# Side-chain swaps in an antibody Fv against a heavy-metal-associated domain

The target is a heavy-metal-associated domain-containing protein from Actinomycetes.

Target sequence: MTELTLYVEGMGCRDCVREVTARLRDVPGVEAVAADHRRSVVLLIGSMSHSDVVAALEGTRFHIDRIDADSIETGSRQQSS

Starting Fv, with heavy (HC) and light (LC) chains each numbered sequentially: VH: QVQLVQSGAEVKKPGSSVKVSCKASGDYFSAYAISWVRQAPGQGLEWMGGIIGFDGVTNYAPKFQDTVTITADKSTNTVYMEMRSLRSEDTAVYYCASIDLRTGYPNYFDPWGQGTLVTVSS VL: QSALTQPASVSGSPGQSITISCTGTSSDVANLDDVSWYQQHPGKAPKLMIFDVSKRASGVSNRFSGSKSGNTASLTISGLQVEDEADYYCSSEIGNSGRYVFGGGTKLTVL

A model of the two together, with the target as the first chain:
Amino acid sequence: MTELTLYVEGMGCRDCVREVTARLRDVPGVEAVAADHRRSVVLLIGSMSHSDVVAALEGTRFHIDRIDADSIETGSRQQSS
Amino acid sequence: QVQLVQSGAEVKKPGSSVKVSCKASGDYFSAYAISWVRQAPGQGLEWMGGIIGFDGVTNYAPKFQDTVTITADKSTNTVYMEMRSLRSEDTAVYYCASIDLRTGYPNYFDPWGQGTLVTVSS
Amino acid sequence: QSALTQPASVSGSPGQSITISCTGTSSDVANLDDVSWYQQHPGKAPKLMIFDVSKRASGVSNRFSGSKSGNTASLTISGLQVEDEADYYCSSEIGNSGRYVFGGGTKLTVL
């Protein structure tokens, strides 16, 4: 399980944010997608590869400037209740 | 299905501060934004401010910008709202409420915490 | 003075339909494409009923519906029941600011 923080240009409107998140949700291994449009960032949680993430936005007006990776420690998962 | 549980009721004197907690459980905390909404007795809902779980970015209603601080502790999945320089008109029930950021661009609050009564009196 | 205006009260009889309005009073909330509606019974936290104008939250009866026209959103409750008696609030984001506003609230009385 990893967290990827994507810095994405072009998410200046509600429909733009929804399009980016929908495309990224379809990437194999992605379990969660969350966006903060004010900071132009998208959070991905899952087992997805960087190359599949980049490919999901190719050919669109959305540009990934940077990807930061952080691994989620095995003991930090949230408990289902 | 995130769940929000708030700290217990508080009785405070004018001029003091209060810090109310809101613990999130049952889902990825990073995928939520948490807002604080207050309701004075017999009055409507008033949005105070919020914080985004994964990046810690805050935003405040202008009325509260100078007296309220919202923080998050990701290690305990807990959001705090601290209000300073309390006045009797700050007597209210304080709710935390979540926005699920995974829905794209959500602008609605679901679920809500149970509420925390803060009474400010001398 | 909220940027979202609601009537103070509305009443109806069991089985009837009622509508609660929510009107944007500034350019920042006149669109109302994101309006959401909350039900609050006395002593309880608010409960989400409708979001994105017309979408029902999970577990909400299809007696509740939402719509908008121009700068006014509407919550309609059909087949009114005594348990629908509550306060109702609309909410919207102010522009794209990450700040939110609630309407002043409407007390629904079922007679």

All structures and binding effects here come from computation, not measurement.

## Design 1: HC Phe54Asp

Per the model, HC Phe54Asp probably lowers affinity for the target. In CDR-H2, the phenylalanine rests on a strand surface formed by target Ala34, Ala35, Asp36, Val41 and Leu43. With aspartate, no reliable pose emerges. A carboxylate likely suits neither this largely nonpolar patch nor its acidic Asp36. The starting design remains the incumbent.

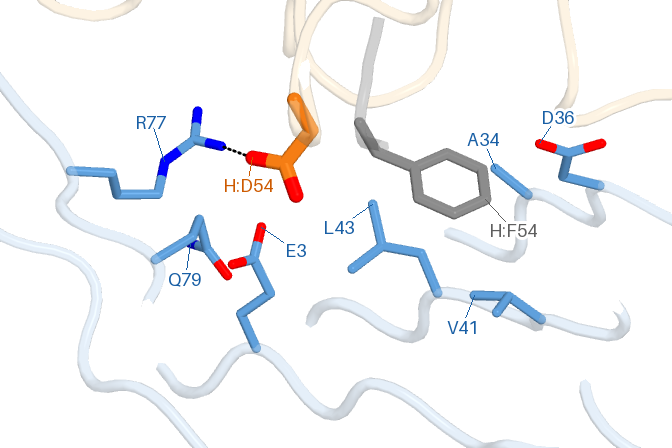
HC Phe54Asp near target Ala34, Asp36, Val41 and Leu43, with the old side chain gray, the new one orange and target residues blue. Only one of the repeated predictions is pictured each time, with dashes for its possible hydrogen bonds; the text goes by what most predictions agree on, which may be fewer bonds.

## Design 2: HC Tyr108Trp

HC Tyr108Trp produces tighter predicted binding to the target. The CDR-H3 tyrosine has no stable target contact, while tryptophan just grazes Arg18 on a target helix. HC Tyr105 also gains a backbone hydrogen bond to that arginine, so the larger ring may help by positioning the loop. This design becomes the incumbent.

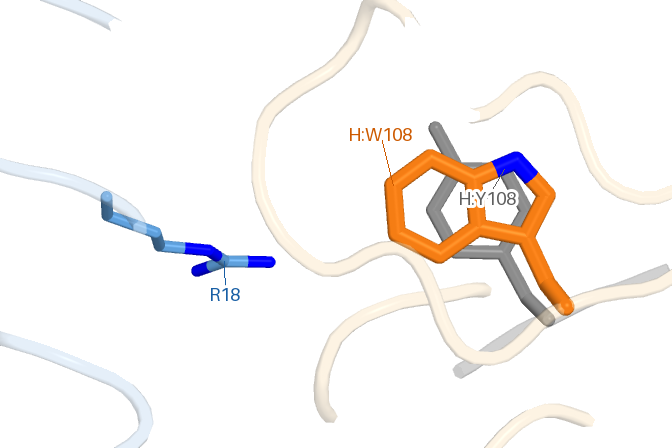
HC Tyr108Trp beside target Arg18.

## Design 3: HC Gly53Leu

Modelled binding after HC Gly53Leu is better than the incumbent's. Neither residue makes lasting contact with the target from this CDR-H2 position. Elsewhere, HC Tyr28 settles against target Glu31, HC Tyr105 reaches target Cys13, and LC Glu93 forms a salt bridge with target Arg38. The benefit looks indirect, perhaps because replacing a flexible glycine steadies the loop. The swap is carried forward.

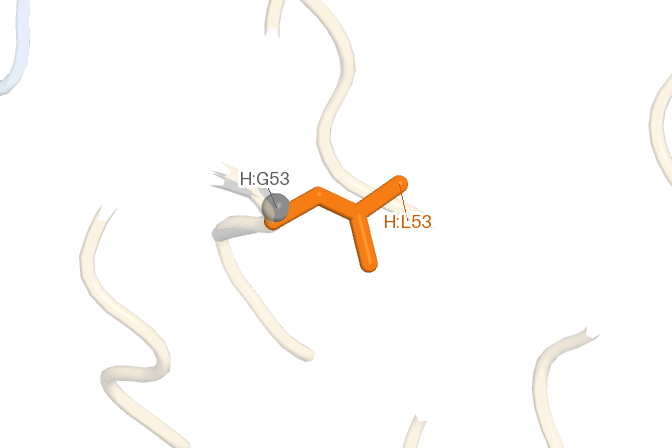
HC Gly53Leu, with no target residue close enough to draw.

## Design 4: HC Asp55Lys

HC Asp55Lys is expected to leave the binder holding the target less tightly. The CDR-H2 aspartate lies against target Asp36 despite their matching charges. Lysine forms no salt bridge there and only brushes target Tyr7 and Val41, while HC Tyr105 loses target Cys13. Any relief from repulsion may be outweighed by lost packing, or by placing a positive charge near target Arg39. The incumbent stays.

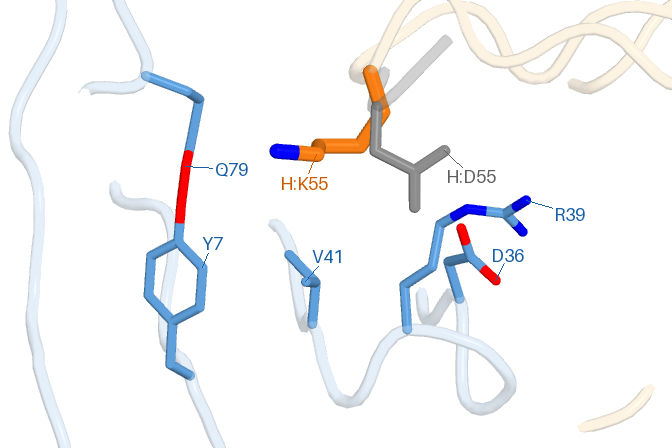
HC Asp55Lys with target Tyr7, Asp36, Arg39 and Val41.

## Design 5: HC Tyr28Arg/LC Asn96Leu

Relative to the incumbent, HC Tyr28Arg/LC Asn96Leu makes the Fv a poorer predicted binder. In CDR-H1, arginine trades the tyrosine's hydrogen bond to target Glu31 for a salt bridge, keeping target Ile45 but losing Ala32. In CDR-L3, leucine gives up a hydrogen bond to target His37 and packing with Arg38, moving onto Cys13 and Arg14.

LC Asp33 and LC Asp34 gain contacts with target Arg14, but HC Tyr105 loses Cys13 and its hydrogen bonds to Arg14 and His37. The new contacts apparently fail to compensate, though neither swap can be blamed alone. Both are dropped.

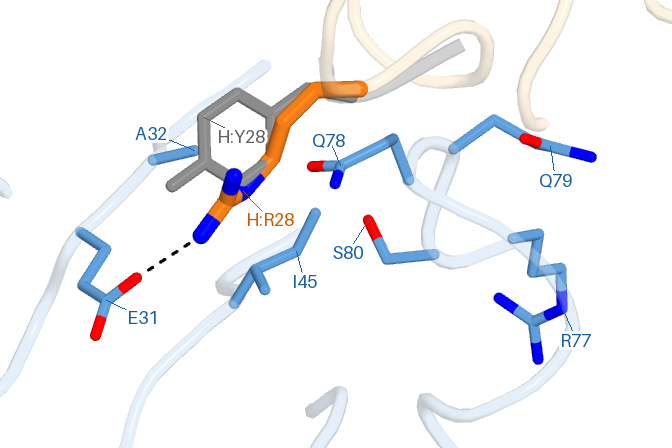
HC Tyr28Arg near target Glu31, Ala32 and Ile45.

## Design 6: LC Asp33Gly

Per the model, LC Asp33Gly probably does little to affinity. A backbone hydrogen bond from this CDR-L1 position to target Arg14 disappears, and CDR-H3 loses contacts with target Cys13, Arg14 and Ala34. Meanwhile HC Phe54 reaches target Val42 and LC Tyr100 hydrogen-bonds to target Arg38. Gains and losses may cancel, and the incumbent is retained.

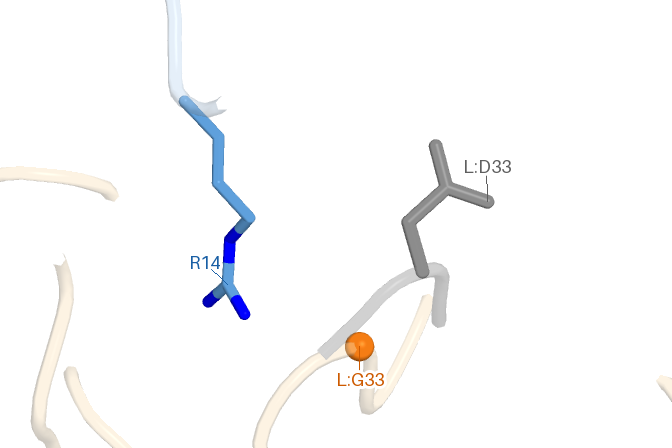
LC Asp33Gly beside target Arg14.

## Design 7: HC Phe54Asn

What HC Phe54Asn produces in the model is much weaker binding. Of the patch that phenylalanine covers, asparagine keeps only target Leu43. The Fv shifts, parting HC Tyr28 from target Glu31 and HC Asp55 from target Asp36. Because asparagine is neutral, charge alone seems not to be the issue here: the site appears to need nonpolar bulk. The swap is discarded.

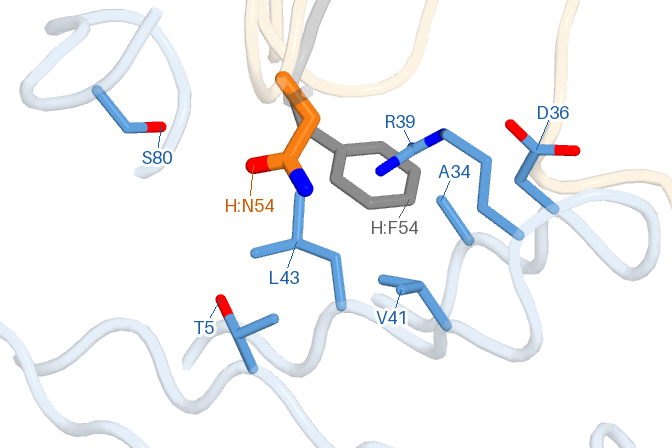
HC Phe54Asn with target Ala34, Asp36, Val41 and Leu43.

## Design 8: HC Phe54Glu

Predicted binding after HC Phe54Glu is far worse than the incumbent's. The ring's contacts with the target strands give way to a complex that cannot be placed with confidence. Glutamate reaches farther than aspartate, but presumably still brings a water-loving, negative group to a greasy surface beside target Asp36. The incumbent stands.

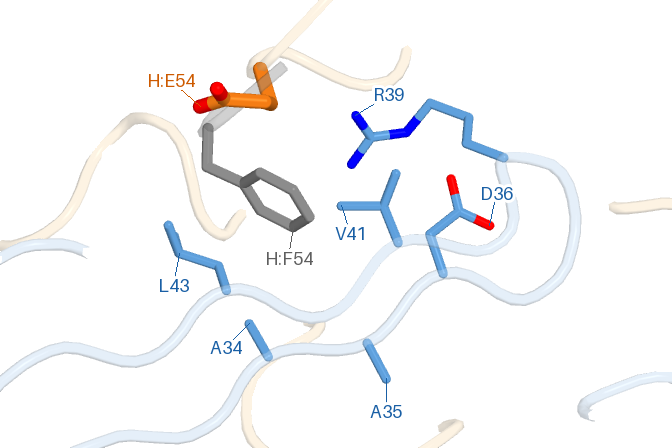
HC Phe54Glu among target Ala34, Ala35, Asp36, Val41 and Leu43.

## Design 9: HC Gly104Trp/LC Asp52Trp

HC Gly104Trp/LC Asp52Trp probably leaves the binder about as tightly bound in the model. In CDR-H3, tryptophan replaces glycine's backbone hydrogen bond to target Arg18 with packing against Arg14 and Arg18. In CDR-L2, the aspartate's salt bridges to those arginines vanish, and its replacement finds no steady partner.

The Fv repositions. HC Asp55 leaves target Asp36 for a salt bridge with Arg39, HC Leu101 gains a backbone hydrogen bond to target Ala35, and both HC Phe54 and HC Leu101 lose target Ala34. Aromatic packing may offset the lost charge pairing, but the swaps' effects cannot be separated. Neither is kept.

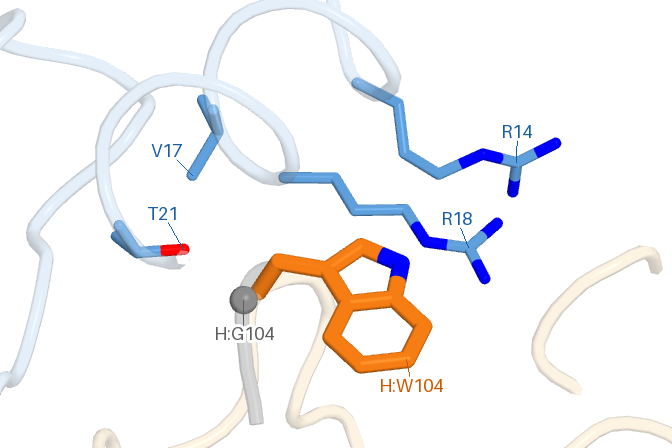
HC Gly104Trp with target Arg14, Val17, Arg18 and Thr21.

## Design 10: HC Phe54Leu/HC Arg102Gln

Compared with the incumbent, HC Phe54Leu/HC Arg102Gln makes the Fv a better predicted binder. Leucine covers the same target residues as phenylalanine, suggesting that this patch needs a hydrophobic side chain but not a ring. In CDR-H3, glutamine preserves the backbone hydrogen bond to target Arg25 and moves from target Val33 to Ala32. Removing a positive charge near Arg25 may also help.

LC Asn96 gains a hydrogen bond to target Arg38, while HC Tyr105 loses target Cys13. The credit belongs to the pair, and both swaps enter the new incumbent.

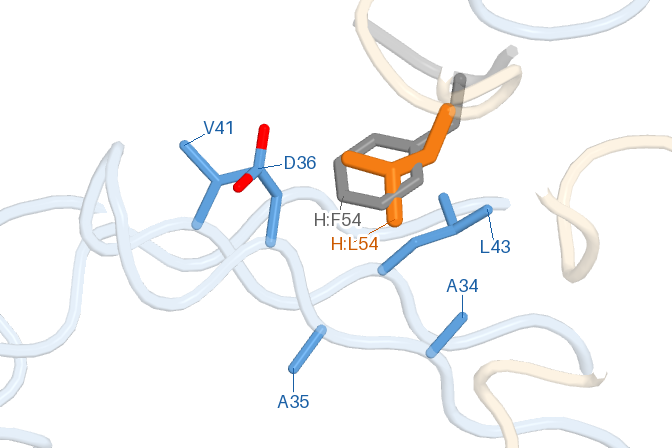
HC Phe54Leu with target Ala34, Ala35, Asp36, Val41 and Leu43.

## Design 11: HC Leu101Ala

Per the model, HC Leu101Ala probably lowers affinity sharply. Both residues touch target Ala34 from CDR-H3, and LC Asn96 loses a hydrogen bond to target Arg38. These modest contact changes hardly explain so large an effect. Leucine's bulk may fill space at the interface or support the loop, and it stays.

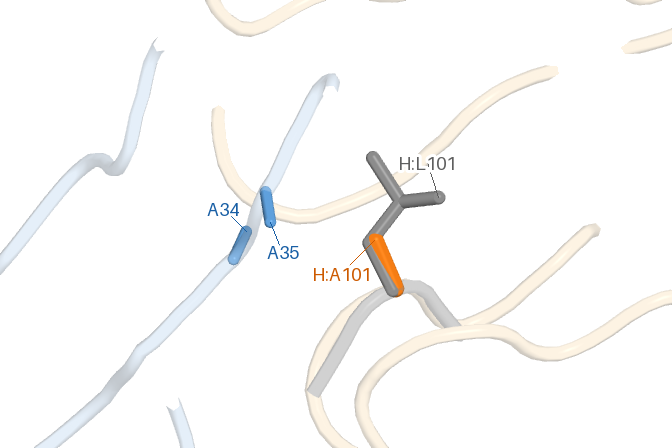
HC Leu101Ala beside target Ala34 and Ala35.

## Design 12: LC Asn96Gly

LC Asn96Gly yields essentially unaltered predicted binding. The asparagine hydrogen-bonds to target His37 and Arg38 and lies against the latter. Glycine retains only the backbone hydrogen bond to Arg38, while LC Asp33 gains one to target Arg14. The asparagine side chain may therefore contribute less than its contacts imply. The incumbent is unchanged.

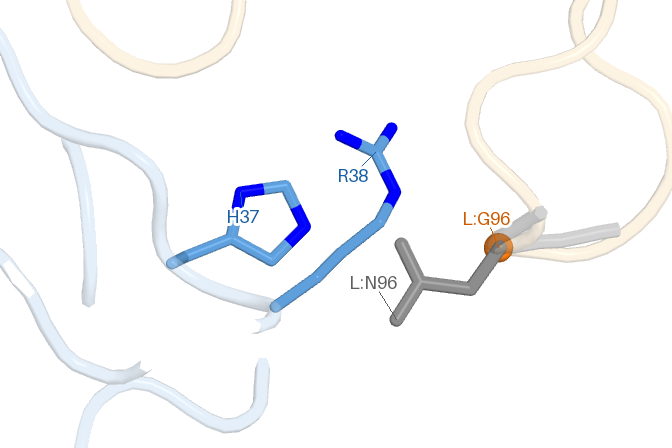
LC Asn96Gly near target His37 and Arg38.

## Design 13: HC Val57Ala/HC Gln102Glu

Computed binding after HC Val57Ala/HC Gln102Glu is worse than the incumbent's. Alanine in CDR-H2 still meets target Arg39, with less surface than valine offers. Glutamate keeps the backbone hydrogen bond to target Arg25 and touches Val33 as well as Ala32, but forms no salt bridge. LC Asn96 loses its packing with target Arg38. The smaller side chain, an acid near target Glu31, or both could be responsible. The pair is set aside.

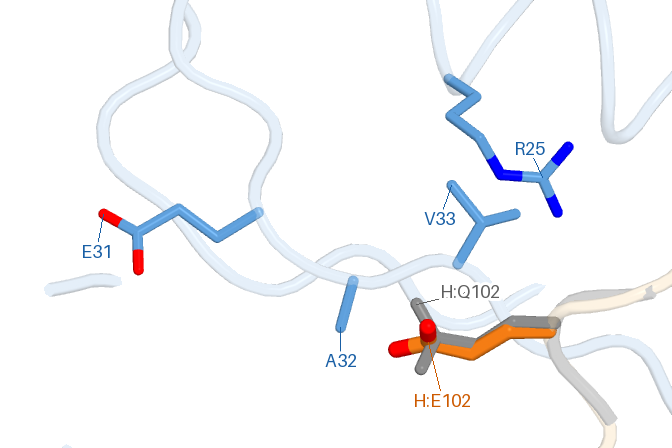
HC Gln102Glu with target Arg25, Glu31, Ala32 and Val33.

## Design 14: HC Gln102Tyr

HC Gln102Tyr is predicted to leave the binder holding the target far less tightly. Tyrosine still touches target Ala32, but lacks the backbone hydrogen bond to target Arg25 that arginine, glutamine and glutamate all make. HC Leu54 also loses target Asp36, and LC Asn96 loses a hydrogen bond to target Arg38. The rigid ring may push the loop out of place. Glutamine remains.

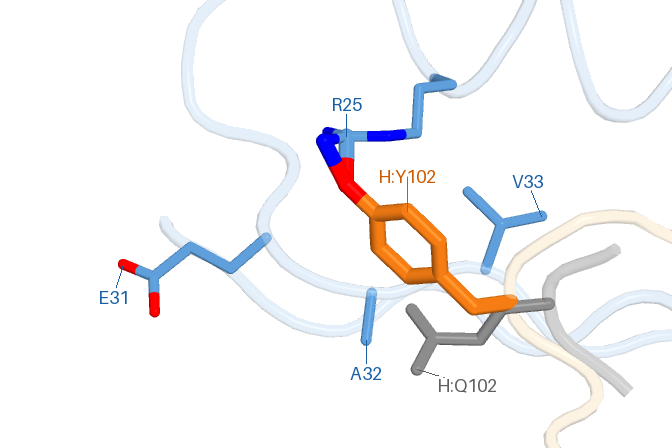
HC Gln102Tyr with target Arg25, Glu31, Ala32 and Val33.

## Design 15: HC Tyr105Trp/HC Pro106Tyr

Relative to the incumbent, HC Tyr105Trp/HC Pro106Tyr makes the Fv a weaker binder in the model. Tryptophan keeps target Arg14, Val17 and the hydrogen bond to His37, and adds Cys13. However, it loses packing with Arg18 and the backbone hydrogen bonds to Arg14 and Arg18.

The new tyrosine lies against target Arg18 and hydrogen-bonds to it, where proline only skims it, while HC Gln102 loses target Ala32. Either the larger ring or the loss of proline's rigidity could disturb CDR-H3. Neither swap is adopted.

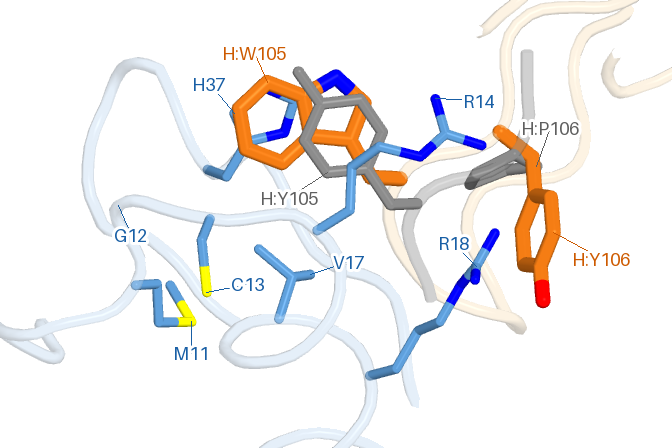
HC Tyr105Trp/HC Pro106Tyr with target Cys13, Arg14, Val17, Arg18 and His37.

## The resulting Fv

Design 10 is the best overall, carrying HC Gly53Leu/HC Phe54Leu/HC Arg102Gln/HC Tyr108Trp. Its predicted binding is far better than the starting design's, and its interface is modelled with confidence.

Final sequence: VH: QVQLVQSGAEVKKPGSSVKVSCKASGDYFSAYAISWVRQAPGQGLEWMGGIILLDGVTNYAPKFQDTVTITADKSTNTVYMEMRSLRSEDTAVYYCASIDLQTGYPNWFDPWGQGTLVTVSS VL: QSALTQPASVSGSPGQSITISCTGTSSDVANLDDVSWYQQHPGKAPKLMIFDVSKRASGVSNRFSGSKSGNTASLTISGLQVEDEADYYCSSEIGNSGRYVFGGGTKLTVL

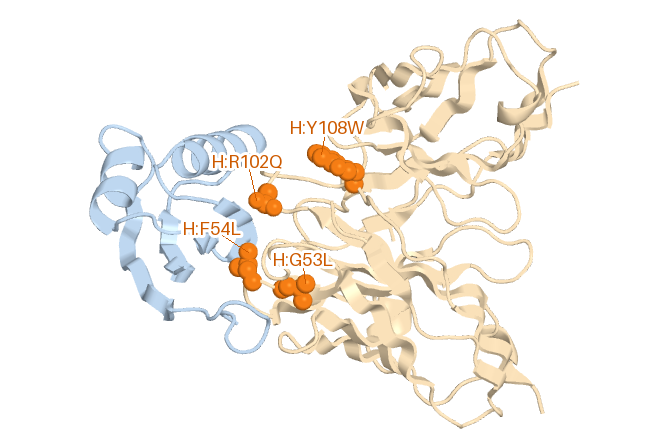
The final complex, with the target pale blue, the binder pale orange and side chains that differ from the start as orange spheres.

## What this target wants

On the target's strands, the predictions favor hydrophobic cover: leucine or phenylalanine at HC 54 over Ala34, Val41 and Leu43, and leucine at HC 101 beside Ala34. HC Tyr28 adds contact with target Glu31 and Ile45. At HC 102, the favored design has a flexible, neutral glutamine whose backbone bonds to target Arg25.

On the helices, the favored arrangement places HC Tyr105 against target Arg14, Val17, Arg18 and His37. LC Asp52 pairs with Arg14 and Arg18, though it can be replaced at little predicted cost alongside HC Gly104Trp, and LC Glu93 pairs with target Arg38. HC Leu53 and HC Trp108 appear to help mainly indirectly, while LC 33 and LC 96 each tolerate glycine.

The predictions most strongly disfavor small polar or acidic residues at HC 54, alanine at HC 101 and tyrosine at HC 102. They also discourage lysine at HC 55, even though it faces an acidic target residue.